# Tuning a nanobody against Immunity protein 10

The target is Immunity protein 10 of a polymorphic toxin system from Betaproteobacteria. Its site combines a largely hydrophobic patch (Tyr16, Met18, Phe20, Tyr22, Met46) with polar loop residues, notably Arg15, Glu17, Asp49 and Gln50.

Target sequence: MHLHTKISFSAFDERYEMAFLYCYDKQKNYCFSLSRLPDEDYIEIMVLDQVIHRVQDLDFRLQADNILVCLDNATAAELDHIAEYRIQFQLPEESRDSLIAALQAIFAGKQGLQIDGTYLTK

Starting nanobody: QVQLVESGGGLVQAGGSLRLSCAASGRTKRIYTMGWFRQAPGKEREFVAAILLYVGRAYYADSVKGRFTISRDNAKNTVYLQMNSLKPEDTAVYYCAAMTRLSSYFRLPSEYAYWGQGTQVTVSS

Here is the predicted structure of the unmutated complex.
Amino acid sequence: MHLHTKISFSAFDERYEMAFLYCYDKQKNYCFSLSRLPDEDYIEIMVLDQVIHRVQDLDFRLQADNILVCLDNATAAELDHIAEYRIQFQLPEESRDSLIAALQAIFAGKQGLQIDGTYLTK
Amino acid sequence: QVQLVESGGGLVQAGGSLRLSCAASGRTKRIYTMGWFRQAPGKEREFVAAILLYVGRAYYADSVKGRFTISRDNAKNTVYLQMNSLKPEDTAVYYCAAMTRLSSYFRLPSEYAYWGQGTQVTVSS
């Protein structure tokens, strides 16, 4: 699935006591989001603002202006049967480190996060 | 440990408007979603609207879409329901509810841990 999104994120929001990434495509009316509570041992995936599934690890690659997510078939079946996402976004340069911090908090103690050099050099 | 207080209900003629408020107090951390439900006499409690507080995304029942708007003021721990173009079938007790576990099933009353006492909305023809 190819999404063109506005993103929101936090490494730790004191009001919600969680880390999250929320990607919304207005044209498709489709969301892809991740959340992590610091006292839980799973990442929660939500799609369409309605369907959730919890995973231990997640294949997630951050590139300069997009995110690649690969779900295994079992995870995709528990959601909306979509296994591959290309999530395009735009982010002000001053917010780029904050996105890294949010992803590091979500993936704390978990595998599958890759942050490409093309993101780091911008 | 969370208290929810609704206000703004009352009697209004068909075609009129009302604005409901729901103020949350107590241990308000980790309130992820707030919703409005309504119940008419002899009917089941039904979903009206919800807002995901951490991103401000709003959802509506089909019967109110385009007429009602849910909004938030996180600094005041308050959500609002602006109700326009009211119809007699909107007559009900309106309940505010809060979800303290992260869940996408915001249309289901069972997903909400805390409930207000309700405020009556009566729409005369």
């Amino acid at each position: 699935m190819h999404l063109h999104t506005k993103i929101s994120f936090s490494a730790f929001d004191e009001r919600y006591e969680m880390a999250f990434l929320y990607c919304y495509d207005k044209q498709k009316n489709y969301c892809f989001s991740l959340s992590r509570l610091p006292d839980e041992d799973y990442i929660e995936i939500m799609v369409l603002d309605q369907v959730i599934h919890r995973v231990q690890d997640l294949d997630f690659r951050l590139q300069a202006d997009n995110i690649l997510v690969c779900l295994d078939n079992a995870t995709a079946a528990e959601l909306d049967h979509i296994a591959e996402y290309r999530i395009q976004f735009q982010l002000p340069e001053e917010s780029r480190d904050s996105l890294i911090a949010a992803l590091q908090a979500i993936f704390a103690g978990k595998q599958g996060l890759q942050i490409d050099g093309t993101y780091l050099t911008k | 440990q969370v208290q929810l207080v609704e206000s703004g209900g009352g009697l209004v003629q068909a075609g009129g408007s009302l604005r409901l408020s729901c103020a949350a107090s107590g241990r308000t951390k980790r309130i992820y979603t707030m919703g409005w439900f309504r119940q008419a006499p002899g009917k089941e409690r039904e979903f009206v609207a919800a807002i995901l507080l951490y991103v401000g995304r709003a959802y509506y029942a089909d019967s109110v879409k385009g007429r009602f708007t849910i909004s938030r003021d996180n600094a005041k721990n308050t959500v609002y329901l602006q109700m326009n173009s009211l119809k007699p079938e909107d007559t009900a007790v309106y309940y505010c509810a809060a979800m303290t576990r992260l869940s996408s099933y915001f249309r289901l009353p069972s997903e909400y841990a805390y409930w207000g006492q309700g405020t009556q909305v009566t729409v005369s023809s």

Numbering runs sequentially along each chain and follows no antibody scheme. All structures and binding outcomes here are computed, not measured.

## Mutant 1

Arg30→Leu + Arg101→Ile appears to impair predicted binding. In CDR1, Arg30 forms a salt bridge with target Glu17, which leucine cannot make. In CDR3, Arg101 sits near the like charge of target Arg54. Losing the bridge may outweigh any relief from repulsion, but the mutant has no reliable pose to check.

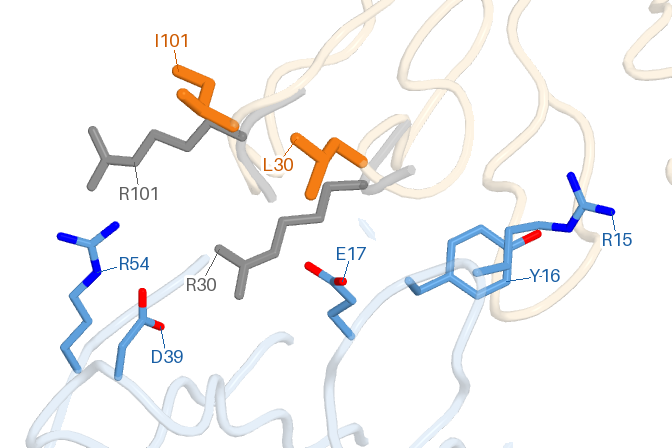
Arg30→Leu + Arg101→Ile overlaid on the earlier pose, with old side chains gray, new ones orange and target residues, including Glu17 and Arg54, blue. Each close-up shows one of several predicted models, with close polar atoms joined by dashes; the text counts only contacts that most of the models share.

## Mutant 2

Our model suggests that Tyr59→Lys + Phe106→Tyr leaves recognition of the target about the same. Tyr59 in CDR2 hydrogen-bonds to target Asp49, and Phe106 in CDR3 rests against that residue. The new side chains cannot be placed with confidence, and the starting design remains the running best.

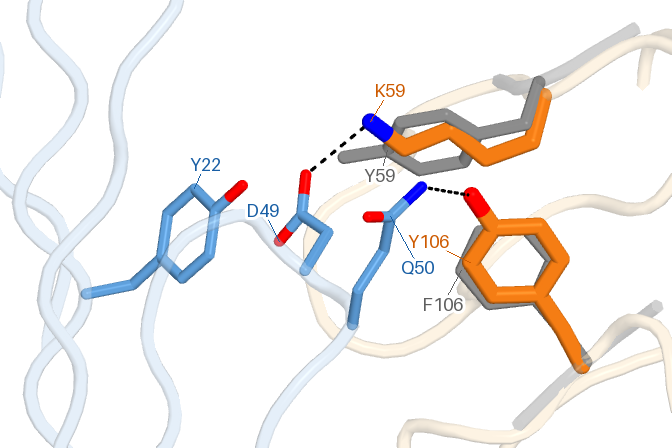
Tyr59→Lys + Phe106→Tyr with target Tyr22, Asp49 and Gln50.

## Mutant 3

After Arg30→Glu + Ser104→Ala, the binder is expected to lose affinity relative to the running best. Glutamate would put a negative charge beside target Glu17, while alanine strips the hydroxyl from a CDR3 serine touching target Met46 and Gln50. Repulsion is a plausible cause, though the pose is uncertain and neither replacement is tested alone.

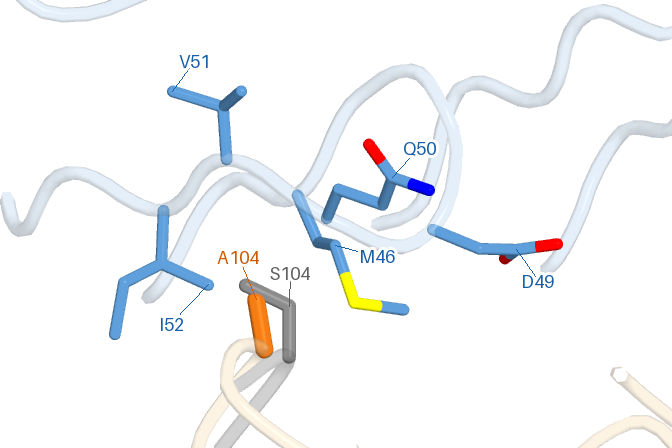
Ser104→Ala overlaid on the earlier pose, near target Met46, Gln50 and Ile52.

## Mutant 4

The predicted affinity of the Tyr54→Phe mutant, set against the running best, comes out far ahead. This CDR2 ring keeps its contacts with target Tyr16, Met18 and Phe20 and now reaches Tyr22. The patch probably prefers a ring without a hydroxyl, which is costly to bury unpaired.

Nearby, binder Leu52 meets target Met46 as binder Ser104 leaves it. Binder Arg57 trades its hydrogen bond to target Tyr24 for bonds to the backbone of Asn29 and Leu48. Phe54 is carried forward.

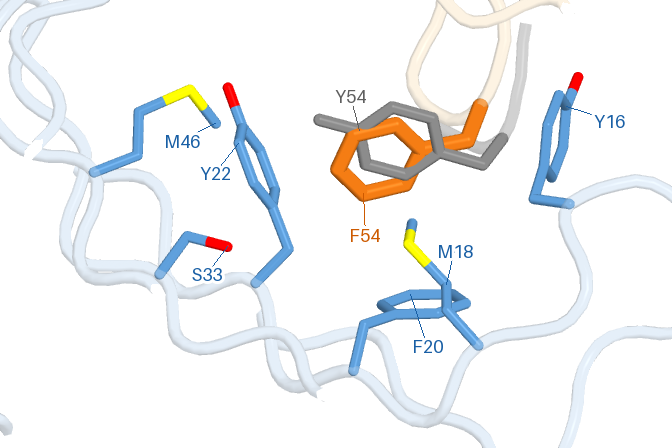
Tyr54→Phe among target Tyr16, Met18, Phe20 and Tyr22.

## Mutant 5

Arg57→Lys + Arg101→Tyr appears to impair modelled binding severely. Arg57 in CDR2 hydrogen-bonds to the target backbone at Asn29, Leu48 and Asp49. Lysine keeps the charge but probably cannot span that network. With no dependable pose, the bulky tyrosine replacing Arg101 near target Arg54 is also a suspect.

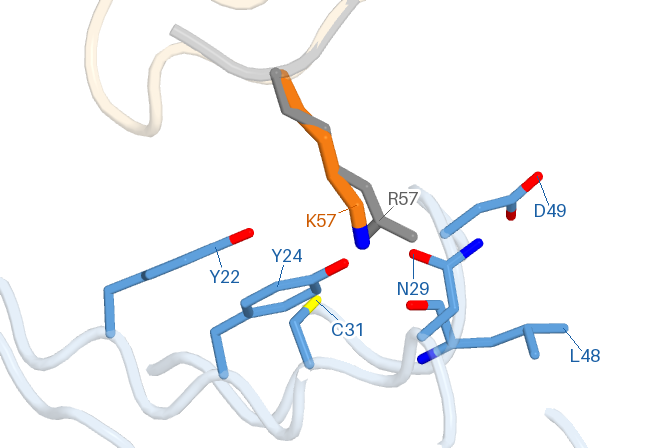
Arg57→Lys overlaid on the earlier pose, near target Asn29, Leu48 and Asp49.

## Mutant 6

Our model suggests that Lys29→Arg + Ser104→Asp greatly hinders recognition. Lys29 in CDR1 lies against target Glu17, and binder Ser104 hydrogen-bonds to the backbone of target Gln50 and Ile52. Arginine preserves the charge, whereas aspartate adds one and cannot donate a hydrogen bond. That may make aspartate the poorer fit, but the new contacts are unresolved.

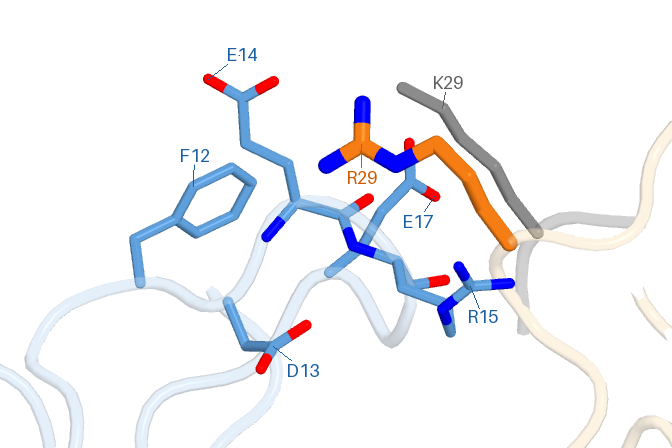
Lys29→Arg overlaid on the earlier pose, near target Glu14, Arg15 and Glu17.

## Mutant 7

After Arg101→Lys, the binder is predicted to show a large loss in affinity. Arginine sits near target Arg54, while lysine finds no lasting partner. Elsewhere, binder Leu52 moves from target Met46 to Asp49 and Gln50, and binder Arg57 loses its bonds to the backbone of target Asn29 and Leu48. The damage may therefore be indirect, since the local contacts do not explain it.

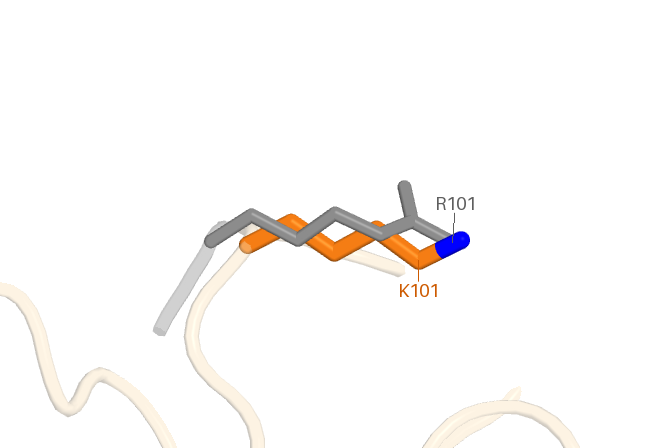
Arg101→Lys, with no target residue close enough to draw.

## Mutant 8

The computed affinity of the Arg57→Gln mutant falls far behind the running best. No trustworthy pose emerges, but this replacement isolates position 57. Shorter, neutral glutamine presumably cannot reproduce arginine's hydrogen bonds to target Asn29, Leu48 and Asp49.

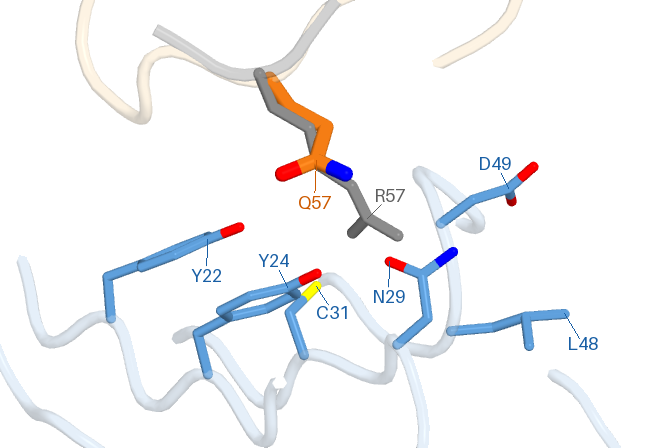
Arg57→Gln overlaid on the earlier pose, near target Asn29, Leu48 and Asp49.

## Mutant 9

Phe54→Lys + Ser104→Lys appears to weaken predicted binding sharply. One lysine puts a charge where a ring fills the target's hydrophobic patch, and the other replaces a small serine bonded to the target backbone. Either could be disruptive, and the mutant's placement is too uncertain to say which.

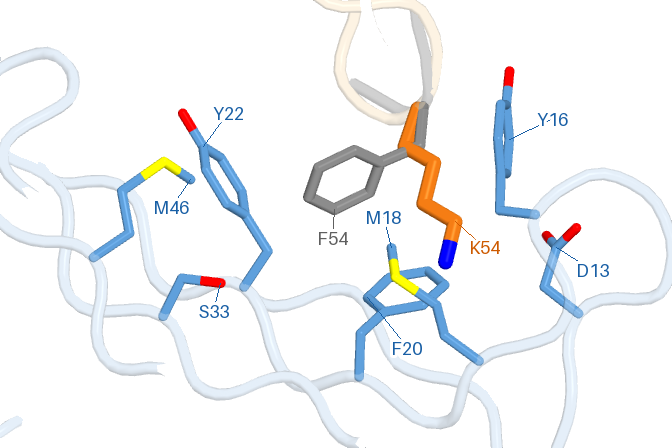
Phe54→Lys overlaid on the earlier pose, near target Tyr16, Met18 and Phe20.

## Mutant 10

Our model suggests that Tyr59→Lys + Phe106→Tyr, now made alongside Phe54, enhances recognition. Lys59 keeps the old tyrosine's hydrogen bond to target Gln50 but gives up Asp49. Binder Tyr106 stays against target Gln50 and, now bearing a hydroxyl, hydrogen-bonds to Asp49. Binder Thr33 also bonds to target Gln50, and binder Phe54 reaches target Met46.

Both replacements are carried forward. The same pair is neutral in mutant 2, so its value seems to depend on Phe54.

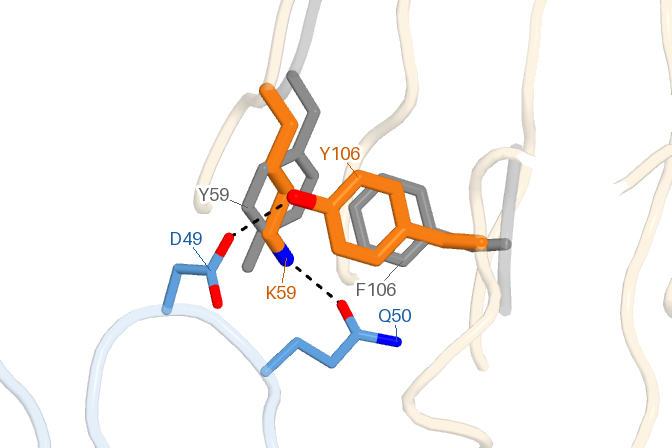
Tyr59→Lys + Phe106→Tyr with target Asp49 and Gln50.

## Mutant 11

After Phe54→Tyr + Tyr106→Leu, the binder is expected to show much lower affinity than the running best. Tyr54 gains a backbone hydrogen bond to target Tyr16 but loses Tyr22 and Met46. Binder Leu106 still touches target Gln50 but no longer bonds to Asp49. New salt bridges from binder Arg57 and Lys59 to target Asp49 apparently fail to compensate.

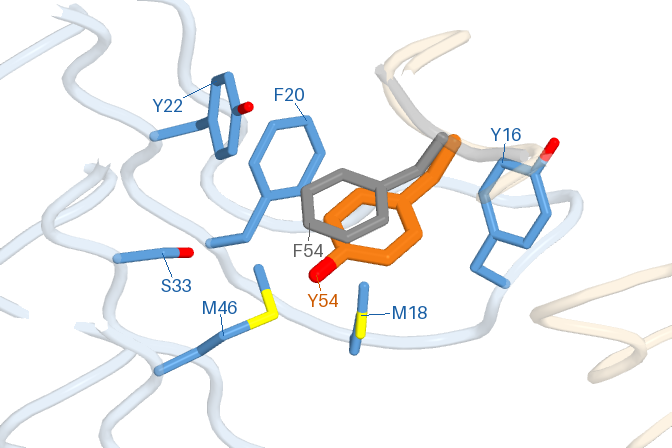
Phe54→Tyr among target Tyr16, Phe20, Tyr22 and Met46.

## Mutant 12

The modelled affinity of the Leu52→Phe + Phe54→Leu mutant comes out far behind the running best. In CDR2, residue 52 shifts from target Met46 to Gln50. The smaller Leu54 keeps target Tyr16 and Phe20 but loses Met18, Tyr22 and Met46. The swap preserves overall composition, which suggests that the ring's placement matters.

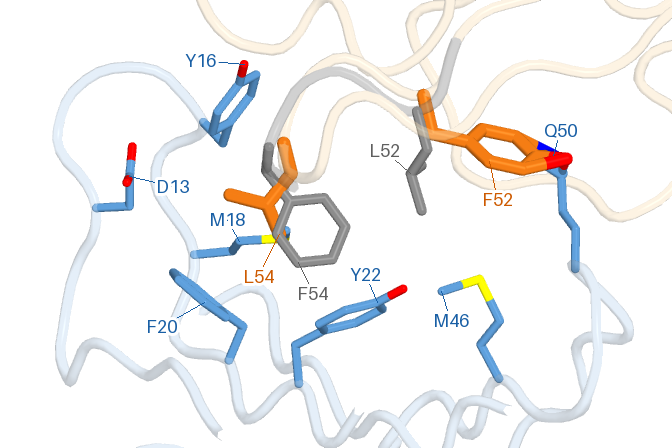
Leu52→Phe + Phe54→Leu with target Tyr16, Phe20, Met46 and Gln50.

## Mutant 13

Leu102→Ser appears to impair predicted binding greatly. The CDR3 leucine rests against target Glu44, while serine hydrogen-bonds to target Glu44 and Arg54. However, binder Tyr32 loses its bond to target Tyr16 and its contact with Met18, and binder Leu52 leaves target Met46. The local gains seem to cost more valuable contacts at the hydrophobic patch.

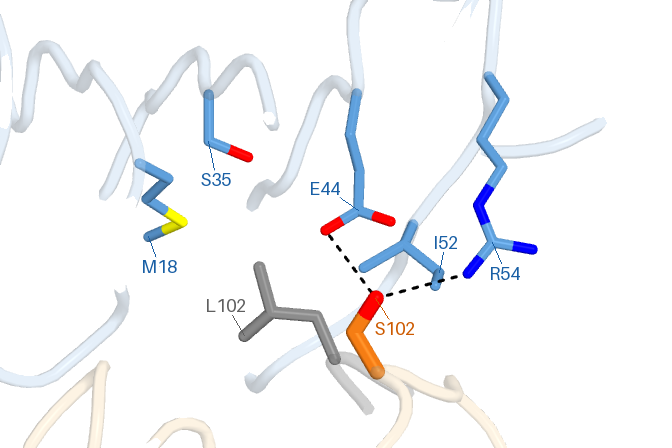
Leu102→Ser with target Glu44 and Arg54.

## Mutant 14

Our model suggests that Ile31→Leu has essentially no effect on recognition. Either side chain at this CDR1 position only grazes target Tyr16, so there is probably little to gain or lose. The running best keeps Ile31.

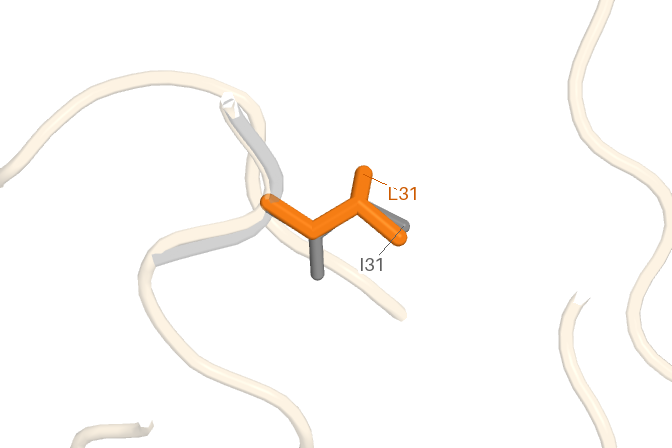
Ile31→Leu, with no target residue near enough to show.

## Mutant 15

After Leu102→Asp + Ser104→Gln, the binder is predicted to suffer a large drop in affinity. Aspartate could repel target Glu44, and glutamine may be too long to copy serine's bond to the backbone of target Ile52. Both explanations are tentative because the mutant has no convincing pose.

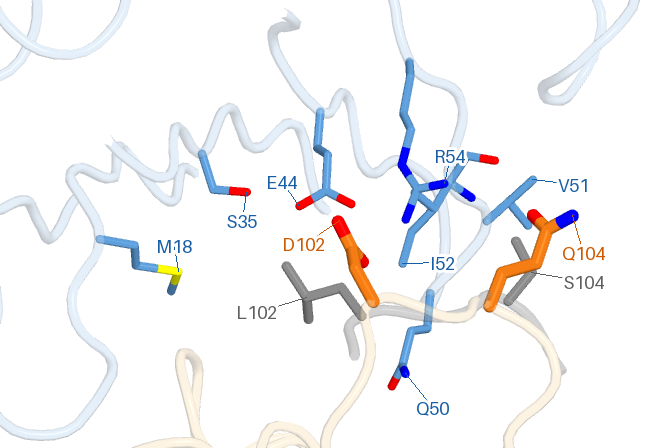
Leu102→Asp + Ser104→Gln overlaid on the earlier pose, near target Glu44, Ile52 and Arg54.

## What this target wants

The overall best is mutant 10, carrying Tyr54→Phe + Tyr59→Lys + Phe106→Tyr. It is predicted to bind far better than the start, with a confidently modelled interface.

Final sequence: QVQLVESGGGLVQAGGSLRLSCAASGRTKRIYTMGWFRQAPGKEREFVAAILLFVGRAKYADSVKGRFTISRDNAKNTVYLQMNSLKPEDTAVYYCAAMTRLSSYYRLPSEYAYWGQGTQVTVSS

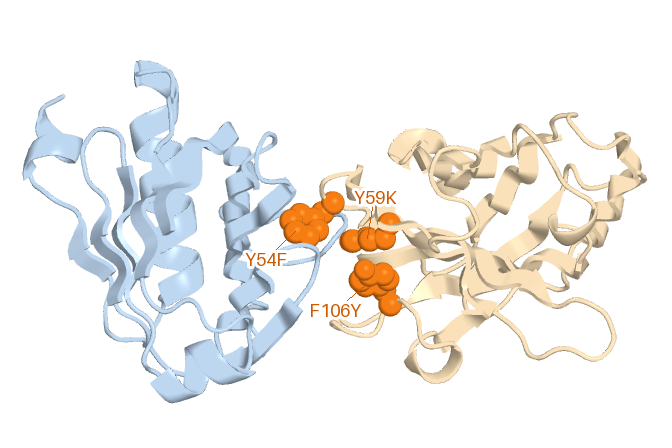
The final complex, with the target pale blue, the binder pale orange and the changed side chains as orange spheres.

The predictions favor phenylalanine at binder position 54, supported by Tyr32 and Leu52, on the target's hydrophobic patch. They favor arginine at 57 for bonding to the target backbone and, once Phe54 is present, Lys59 with Tyr106 against target Asp49 and Gln50. The binder also does best keeping Arg101 and Leu102. Paired replacements hint, less directly, at a positive charge at 30 and a small hydroxyl side chain at 104.

The predictions argue against polar groups at 54, and against gaining hydrogen bonds or salt bridges at the expense of the hydrophobic patch. They also warn against assuming that a conservative replacement, such as lysine for arginine, is harmless.